Q: The target is an ABM domain-containing protein: MMAAPAAITVVARWQALPGRTADVLVLAAALRRQSLAEPGCLGYEVFREVDDPATILLLERYRDPVAVEAHRASPHYRELLVERILPLLAQRQVELLRA

The starting binder is a nanobody, numbered sequentially along its chain: EVQLVESGGGLVQPGGSLRLSCAASGFTFDDYEDYWVRQAPGKGLEWVATIIGKRGNIYYVDSVKGRFTISRDNAKKSLYLQMNSLRAEDTAVYYCARLDYPDSSSGGNRDSGTYRGQGTLVTVSS

The two are predicted to dock like this:
Amino acid sequence: MMAAPAAITVVARWQALPGRTADVLVLAAALRRQSLAEPGCLGYEVFREVDDPATILLLERYRDPVAVEAHRASPHYRELLVERILPLLAQRQVELLRA
Amino acid sequence: EVQLVESGGGLVQPGGSLRLSCAASGFTFDDYEDYWVRQAPGKGLEWVATIIGKRGNIYYVDSVKGRFTISRDNAKKSLYLQMNSLRAEDTAVYYCARLDYPDSSSGGNRDSGTYRGQGTLVTVSS
């Protein structure tokens, strides 16, 4: 018996470089807005760690694995995340969870 | 243990060439987002080039297009940056970085992270 395709939760953890958290958050807000316009994006939430101002957590939800790949192939992924946000990060981690 | 080790930096005259290497080990998956970033003296980090995903889509910052070539050799666990027609403005510490993107088709949990080595210095000076 084949399992139905399950929604994918992406948990991303970003550590901003010293003094760069506010810049990252502005860009993350723009990335969130464009990601929510994707047909397969079900949610995109951005949070700051309560005791570490440089730590940002992203909770992303996608309909299926194809939607995740569409997000990674998007112009906003390249233009905002890769080109602008990544140079402001000391570290970036990604975890995928299935329902 | 995950490691990224950059090499190949040095002193070169304007117009010269260098090839940077990044030895990557300890990564679990095979779906990489690979990057070169650089930091000029007294400046912030600047993104230079990337290879994204298994399909290997490649992008460059405008200032290096036509002069730099990013590549990777997964069999040798290496990422490269070929730098030609070097200019004084290319003087920087160069870092490689990799995100080992989890396989969305696997049944279990993941280990993924972006790691950056200690960097290799490129000095372009007459």
């Amino acid at each position: 018996m084949m399992a139905a395709p399950a929604a994918i939760t992406v948990v991303a953890r970003w550590q901003a470089l010293p003094g760069r958290t506010a810049d990252v958050l502005v860009l993350a807000a723009a990335l969130r807005r464009q990601s929510l316009a994707e047909p397969g994006c079900l949610g995109y939430e951005v949070f700051r760690e309560v005791d570490d101002p440089a730590t940002i957590l992203l909770l992303e939800r996608y309909r299926d694995p194809v939607a995740v790949e569409a997000h990674r192939a998007s112009p906003h992924y390249r233009e905002l995340l890769v080109e602008r946000i990544l140079p402001l990060l000391a570290q970036r981690q990604v975890e995928l969870l299935r329902a | 243990e995950v490691q990224l080790v950059e090499s190949g930096g040095g002193l070169v005259q304007p117009g010269g060439s260098l090839r940077l290497s990044c030895a990557a080990s300890g990564f679990t998956f095979d779906d990489y987002e690979d990057y070169w970033v650089r930091q000029a003296p007294g400046k912030g980090l600047e993104w230079v080039a990337t290879i994204i995903g298994k399909r290997g889509n490649i992008y460059y910052v405008d200032s290096v297009k036509g002069r730099f070539t990013i590549s990777r050799d997964n069999a040798k666990k290496s990422l490269y940056l070929q730098m030609n027609s070097l200019r004084a403005e290319d003087t920087a510490v160069y870092y490689c970085a990799r995100l080992d993107y989890p396989d969305s088709s696997s049944g279990g949990n993941r280990d993924s992270g972006t790691y950056r080595g200690q960097g290799t210095l490129v000095t372009v000076s007459s």

A: All structures and outcomes here are computed predictions, plausible but not confirmed by measurement.

Q: Is binding lost with the binder substitutions leucine 99 to phenylalanine and arginine 110 to aspartate?

A: Yes, predicted binding declines sharply. Leu99 packs against target Arg92 and Val94, and Arg110 forms a salt bridge with target Glu95. The candidate has no reliable pose; crowding or charge repulsion could be responsible. The starting design remains the incumbent.

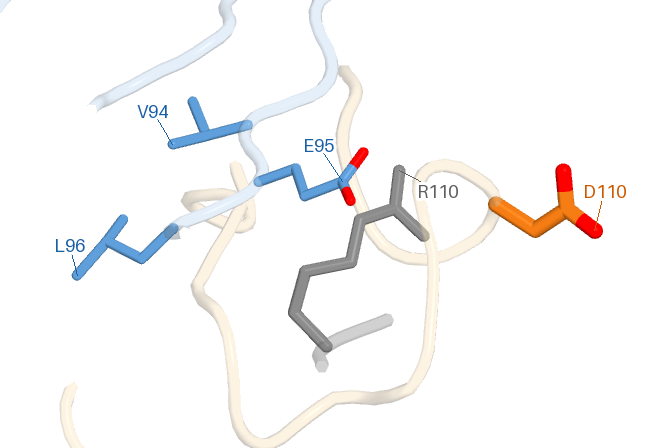
Arginine 110 to aspartate, overlaid on the incumbent's pose near target Glu95, with the old side chain gray, the new one orange and target residues blue. The close-ups each come from a single predicted structure, whose polar contacts are dashed; the description keeps to bonds found in a majority of the models.

Q: Might tyrosine 59 to lysine with arginine 110 to serine bind more poorly?

A: Yes, much poorer binding is expected. Tyr59 rests against target Arg78, where lysine might be repelled, and serine cannot offer target Glu95 a positive charge. With the candidate's placement uncertain, both explanations are inferences.

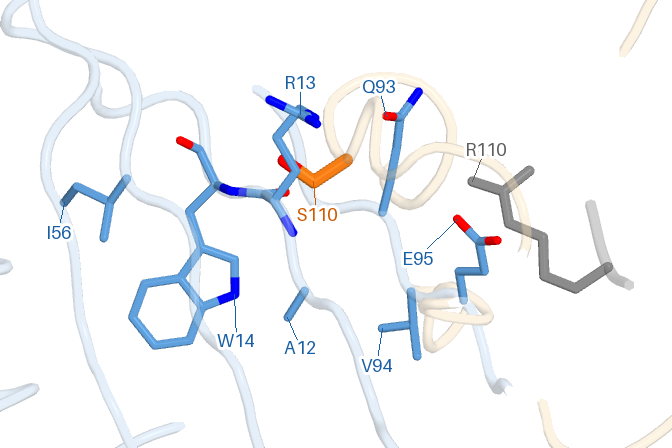
Arginine 110 to serine, overlaid on the incumbent's pose near target Gln93, Val94 and Glu95.

Q: How do isoleucine 52 to leucine and glycine 53 to leucine alter recognition of the target?

A: Predicted recognition worsens greatly. The original residues only graze target Val82 and Arg72, respectively, so their contacts don't explain why no convincing complex forms.

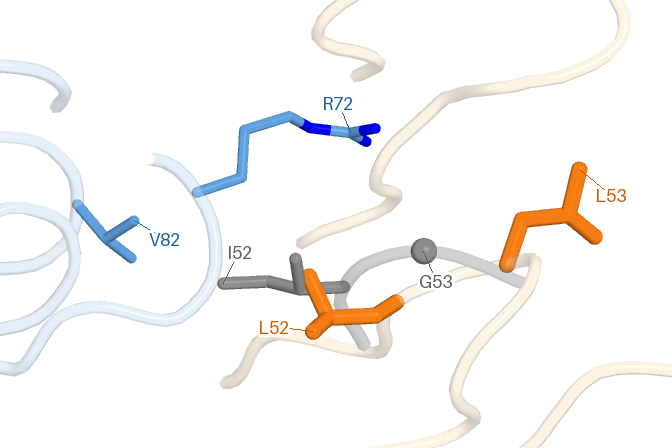
Isoleucine 52 and glycine 53 to leucine, overlaid on the incumbent's pose near target Arg72 and Val82.

Q: Would you expect tyrosine 101 to methionine and serine 104 to arginine to loosen the binder's hold?

A: Yes, the modelled hold loosens. Tyr101 lies against target Val68, Arg72, Val94 and Leu96; methionine misses Val68. Unlike the loosely engaged serine, Arg104 makes a salt bridge to target Glu95 and a backbone hydrogen bond to Leu96. However, binder Pro102 loses its packing against target Val94 and Leu96. The polar gains apparently don't repay the lost packing.

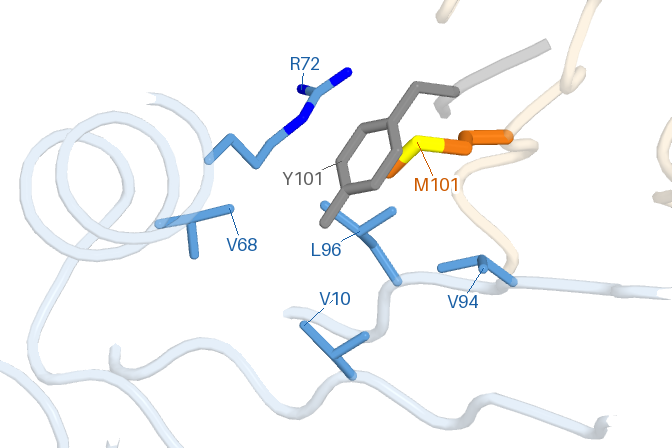
Tyrosine 101 to methionine among target Val68, Arg72, Val94 and Leu96.

Q: Is binding better after proline 102 to tyrosine and serine 112 to glycine, or not?

A: It's predicted to be worse. Pro102 lies along target Val94, Glu95 and Leu96. Tyrosine keeps the Glu95 contact but trades the other packing for backbone hydrogen bonds, while binder position 112 stays peripheral. Proline's rigid ring may suit this strand better.

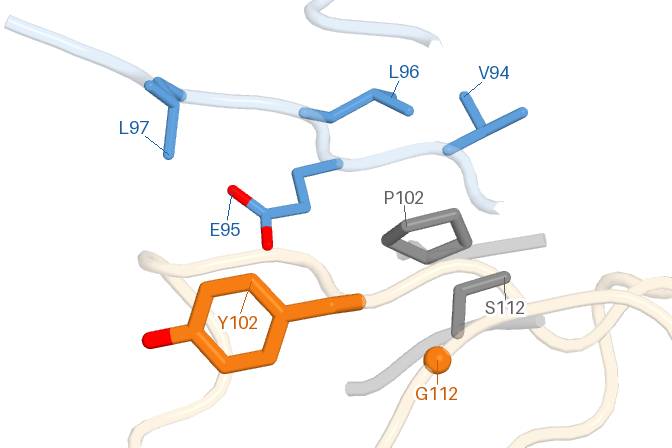
Proline 102 to tyrosine and serine 112 to glycine, with target Val94 through Leu97.

Q: What is the impact of tyrosine 35 to alanine and isoleucine 52 to leucine on binding strength?

A: Computed binding strength decreases steeply. Tyr35 covers target Val82 and Leu86 and hydrogen-bonds to Arg92, which alanine's methyl group could hardly replace. No dependable pose emerges, though binder Leu52, present in an earlier loss, may share the blame.

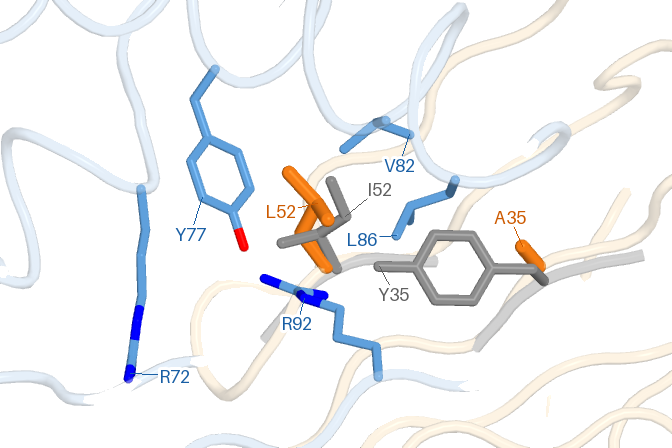
Tyrosine 35 to alanine and isoleucine 52 to leucine, with target Val82, Leu86 and Arg92.

Q: Is binding lost with aspartate 31 to glutamate and serine 106 to aspartate?

A: Yes, predicted binding falls heavily. Asp31 pairs with target Arg72 but sits near the like-charged Glu69; binder Ser106 has no lasting contact. A longer acid might upset that balance, but the candidate's position is too uncertain to tell.

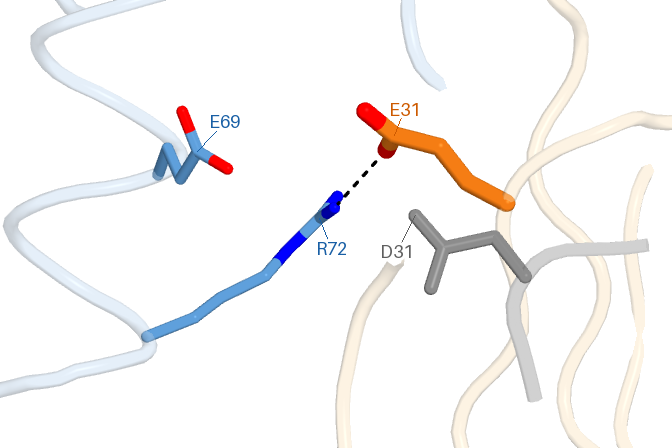
Aspartate 31 to glutamate near target Glu69 and Arg72.

Q: Might glutamate 33 to aspartate with glycine 113 to alanine bind more poorly?

A: Yes, far poorer binding is expected. Glu33 forms salt bridges with target Arg72 and Arg92 and hydrogen-bonds to Tyr77, whereas binder Gly113 only skims the surface. The candidate finds no clear placement, perhaps because aspartate is too short to span those partners.

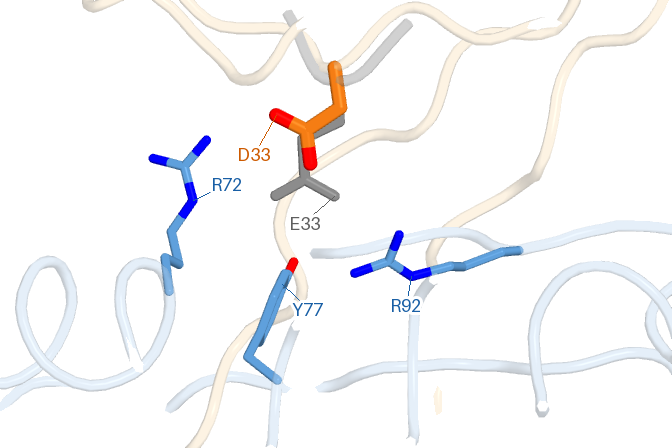
Glutamate 33 to aspartate, overlaid on the incumbent's pose among target Arg72, Tyr77 and Arg92.

Q: How do leucine 99 to isoleucine and tyrosine 101 to glutamine alter recognition?

A: Modelled recognition worsens severely, leaving no trustworthy pose. Both original residues press against target Val94. Isoleucine branches closer to the backbone and glutamine lacks a ring, so either could spoil that fit.

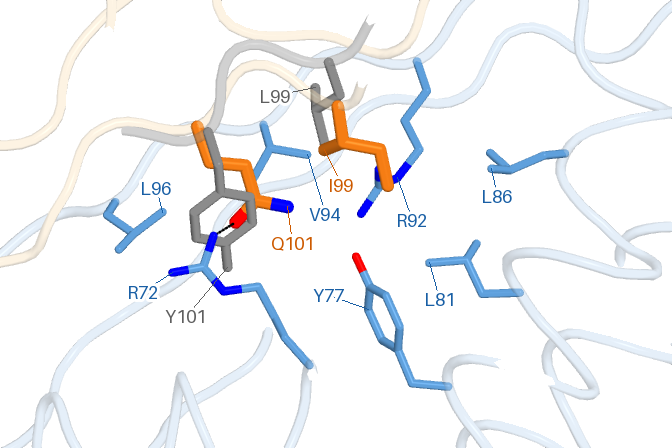
Leucine 99 to isoleucine and tyrosine 101 to glutamine, with target Arg92, Val94 and Leu96.

Q: Would you expect tyrosine 101 to serine and arginine 110 to asparagine to loosen the hold?

A: Yes, it should loosen greatly. The new contacts are uncertain, but serine is probably too small and polar for target Val68, Val94 and Leu96, and asparagine cannot form the salt bridge to target Glu95.

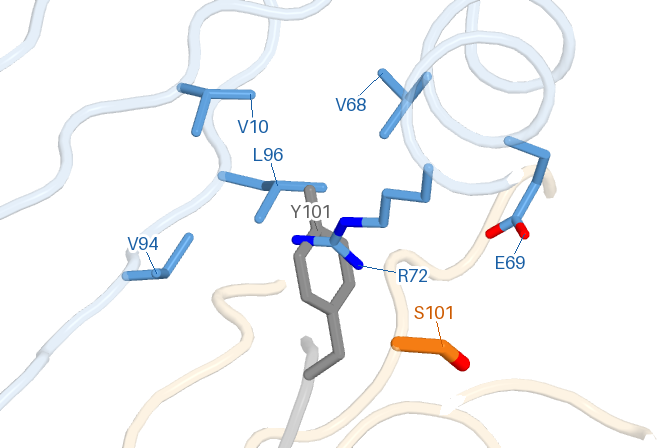
Tyrosine 101 to serine near target Val68, Arg72, Val94 and Leu96.

Q: Is binding better after tyrosine 101 to valine and arginine 110 to lysine, or not?

A: No, it's predicted to be worse. Of tyrosine's target partners, valine retains only Leu96. Lysine keeps the charge yet loses target Glu95, suggesting that a charge's placement matters too.

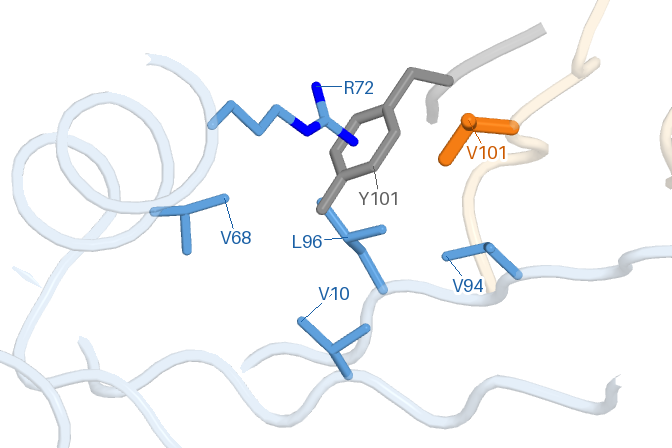
Tyrosine 101 to valine near target Val68, Arg72, Val94 and Leu96.

Q: What do tyrosine 35 to isoleucine and isoleucine 52 to valine do to binding strength?

A: Predicted strength drops sharply, with no credible complex. Isoleucine is hydrophobic but cannot reproduce Tyr35's hydrogen bond to target Arg92. Binder Ile52 only brushes target Val82, making position 35 the likelier cause.

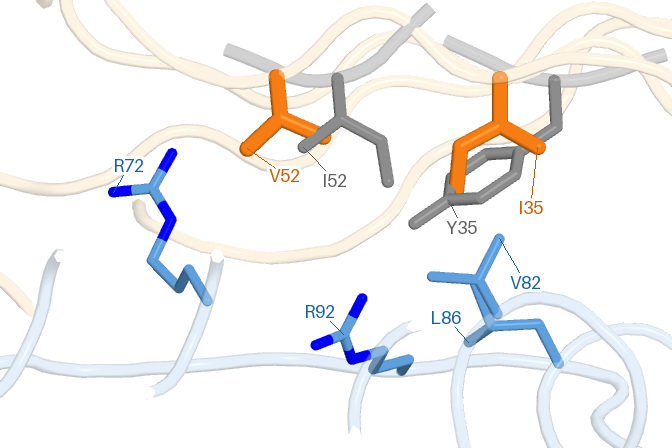
Tyrosine 35 to isoleucine and isoleucine 52 to valine, with target Val82, Leu86 and Arg92.

Q: Is binding lost with serine 104 to leucine and serine 105 to glycine?

A: No, predicted binding is gained, and this candidate becomes the incumbent. Ser104 scarcely reaches target Ile8, Leu96 and Arg98; leucine packs against them, plausibly burying more nonpolar surface. Binder position 105 stays marginal, though glycine's flexibility may contribute. Binder Arg110 also stops packing against target Glu95.

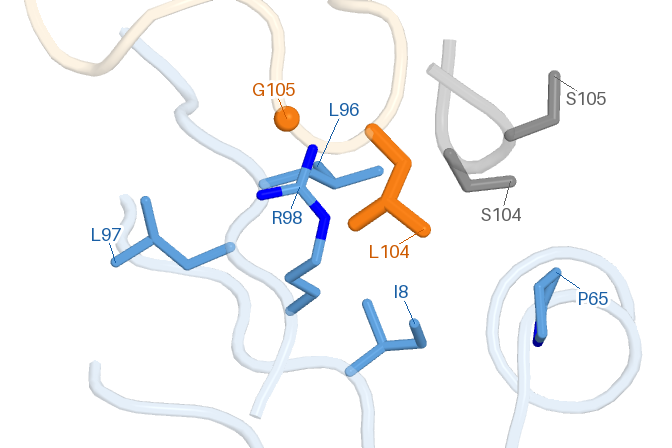
Serine 104 to leucine and serine 105 to glycine beside target Ile8, Leu96 and Arg98.

Q: Might tyrosine 101 to isoleucine with glycine 113 to leucine bind more poorly than this incumbent?

A: Yes, poorer binding is expected. Leu113 gains packing against target Gln93, but Ile101, like valine before it, keeps only target Leu96. Hydrophobicity alone seems no substitute for tyrosine's broad ring.

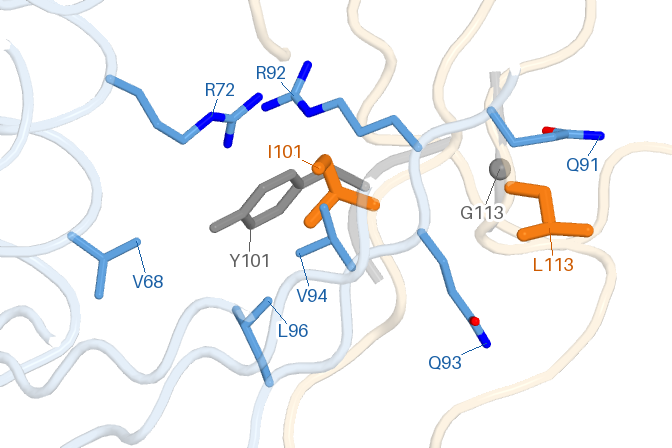
Tyrosine 101 to isoleucine and glycine 113 to leucine, with target Val68, Gln93 and Leu96.

Q: How do glutamate 33 to tyrosine and serine 112 to valine alter recognition?

A: Predicted recognition worsens drastically, and no settled pose appears. Tyrosine would put a bulky neutral ring where glutamate pairs with target Arg72 and Arg92. Valine also lacks Ser112's hydroxyl, which in this incumbent hydrogen-bonds to the backbone of target Val94.

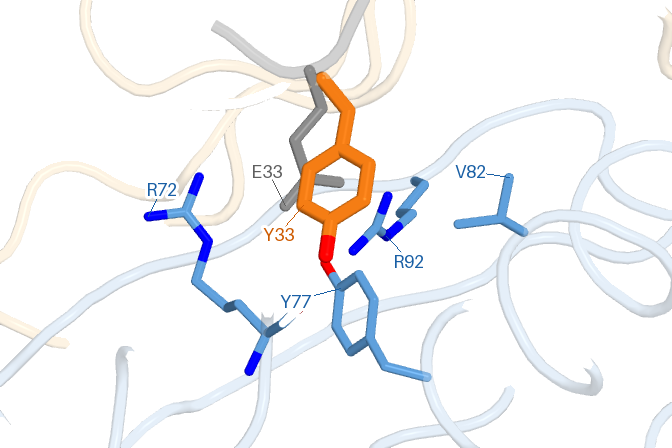
Glutamate 33 to tyrosine, overlaid on the incumbent's pose among target Arg72, Tyr77 and Arg92.

Q: Would you expect proline 102 to valine and asparagine 109 to arginine to loosen the hold?

A: Yes, the computed hold loosens greatly. Val102 exchanges proline's packing for a backbone hydrogen bond to target Leu96. Asn109 grazes target Glu95, but arginine finds no stable partner. Binder Tyr101 also loses target Val68, and binder Leu104 loses target Ile8 and Arg98, suggesting that the loop shifts.

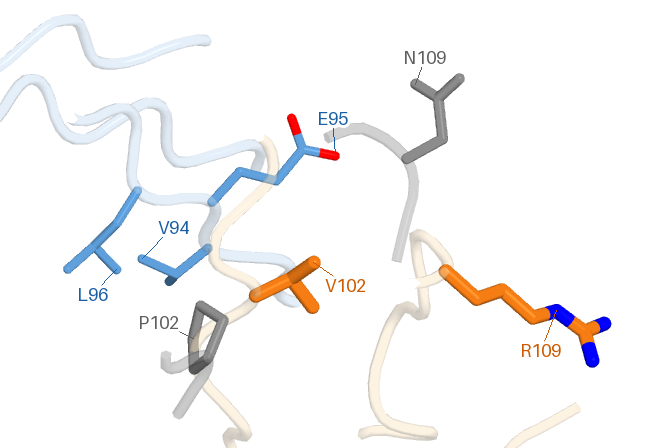
Proline 102 to valine and asparagine 109 to arginine, with target Val94, Glu95 and Leu96.

Q: Is binding better after asparagine 109 to arginine and arginine 110 to glycine, or not?

A: Better, yes, by prediction, and both substitutions join the incumbent. Asn109 and Arg110 only skim target Glu95; Arg109 now packs against it and forms a salt bridge, while Gly110 brushes target Val94. The same arginine finds no partner in the previous candidate, so keeping binder Pro102, adding Gly110, or both may position it.

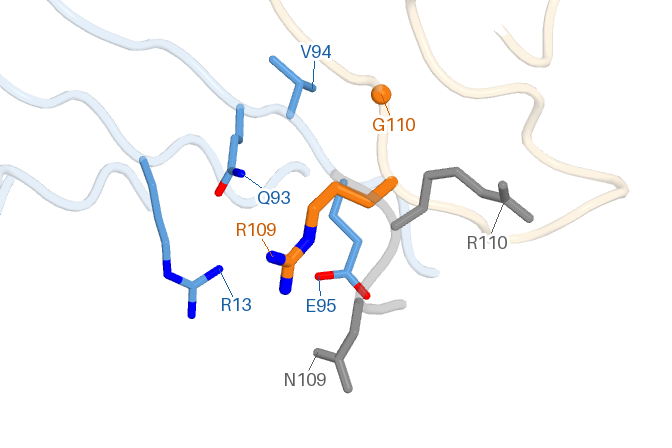
Asparagine 109 to arginine and arginine 110 to glycine near target Val94 and Glu95, with the earlier binder overlaid on the candidate's pose.

Q: What is the impact of leucine 104 to serine and arginine 109 to proline on binding strength?

A: Expected strength decreases steeply. These remove the side chains that pack against target Leu96 and pair with target Glu95, and proline may also distort the loop. The candidate cannot be placed reliably.

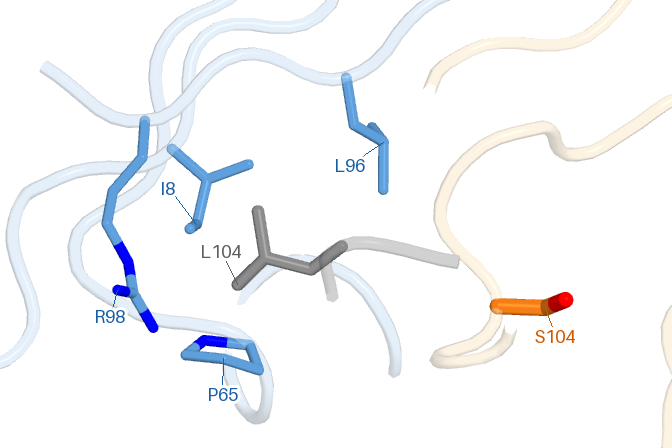
Leucine 104 to serine, overlaid on the incumbent's pose near target Ile8, Leu96 and Arg98.

Q: Is binding lost with proline 102 to isoleucine and leucine 104 to threonine?

A: Yes, predicted binding declines sharply. Both new residues make backbone hydrogen bonds to target Leu96 instead of packing against it. Binder Tyr101 loses target Val68, and binder Arg109 no longer packs against target Glu95. Again, extra hydrogen bonds apparently fail to compensate.

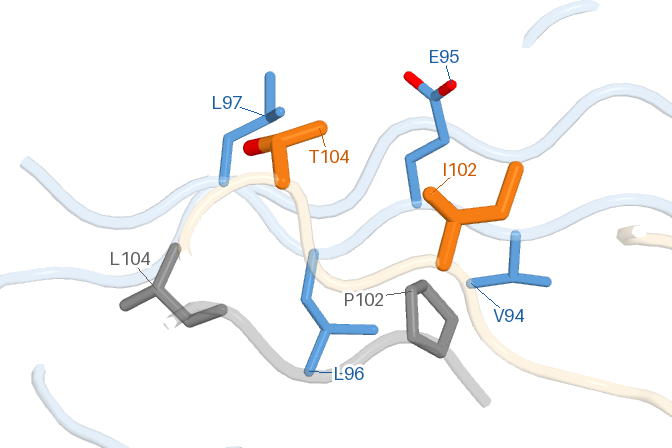
Proline 102 to isoleucine and leucine 104 to threonine along target Val94 through Leu97, with the earlier binder overlaid on the candidate's pose.

Q: Which design is best overall?

A: The incumbent carrying serine 104 to leucine, serine 105 to glycine, asparagine 109 to arginine and arginine 110 to glycine. Its interface is confidently modelled, and it is predicted to bind far better than the start: EVQLVESGGGLVQPGGSLRLSCAASGFTFDDYEDYWVRQAPGKGLEWVATIIGKRGNIYYVDSVKGRFTISRDNAKKSLYLQMNSLRAEDTAVYYCARLDYPDLGSGGRGDSGTYRGQGTLVTVSS

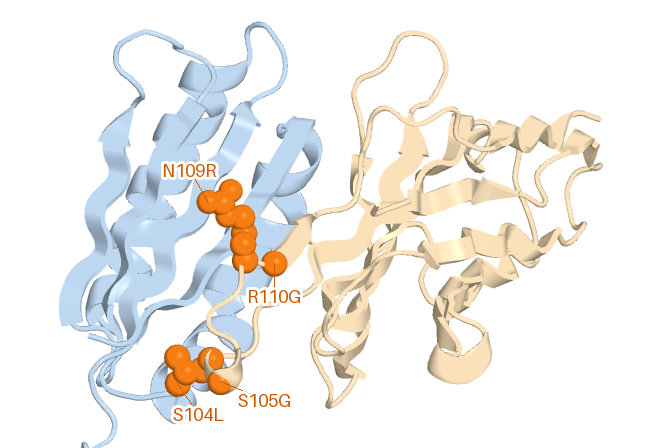
The final complex, with the target pale blue, the binder pale orange and side chains that differ from the start as orange spheres.

Q: What does this target want from a binder?

A: The predictions favor close packing along the target's Val94 to Leu96 strand, using binder leucines at 99 and 104, a broad tyrosine ring at 101 and proline at 102. They also favor well-placed charges: binder Asp31 by target Arg72, binder Glu33 between target Arg72 and Arg92, and binder Arg109, followed by glycine, against target Glu95. The binder's aromatic Tyr35, Trp47 and Tyr59 cover the target's helical surface around Leu86, Val82 and Arg78.

Because substitutions come in pairs, individual roles remain inferences. Still, the predictions argue against shortening or neutralising binder Glu33, removing the rings at 35 and 101, or trading Pro102's packing for backbone hydrogen bonds.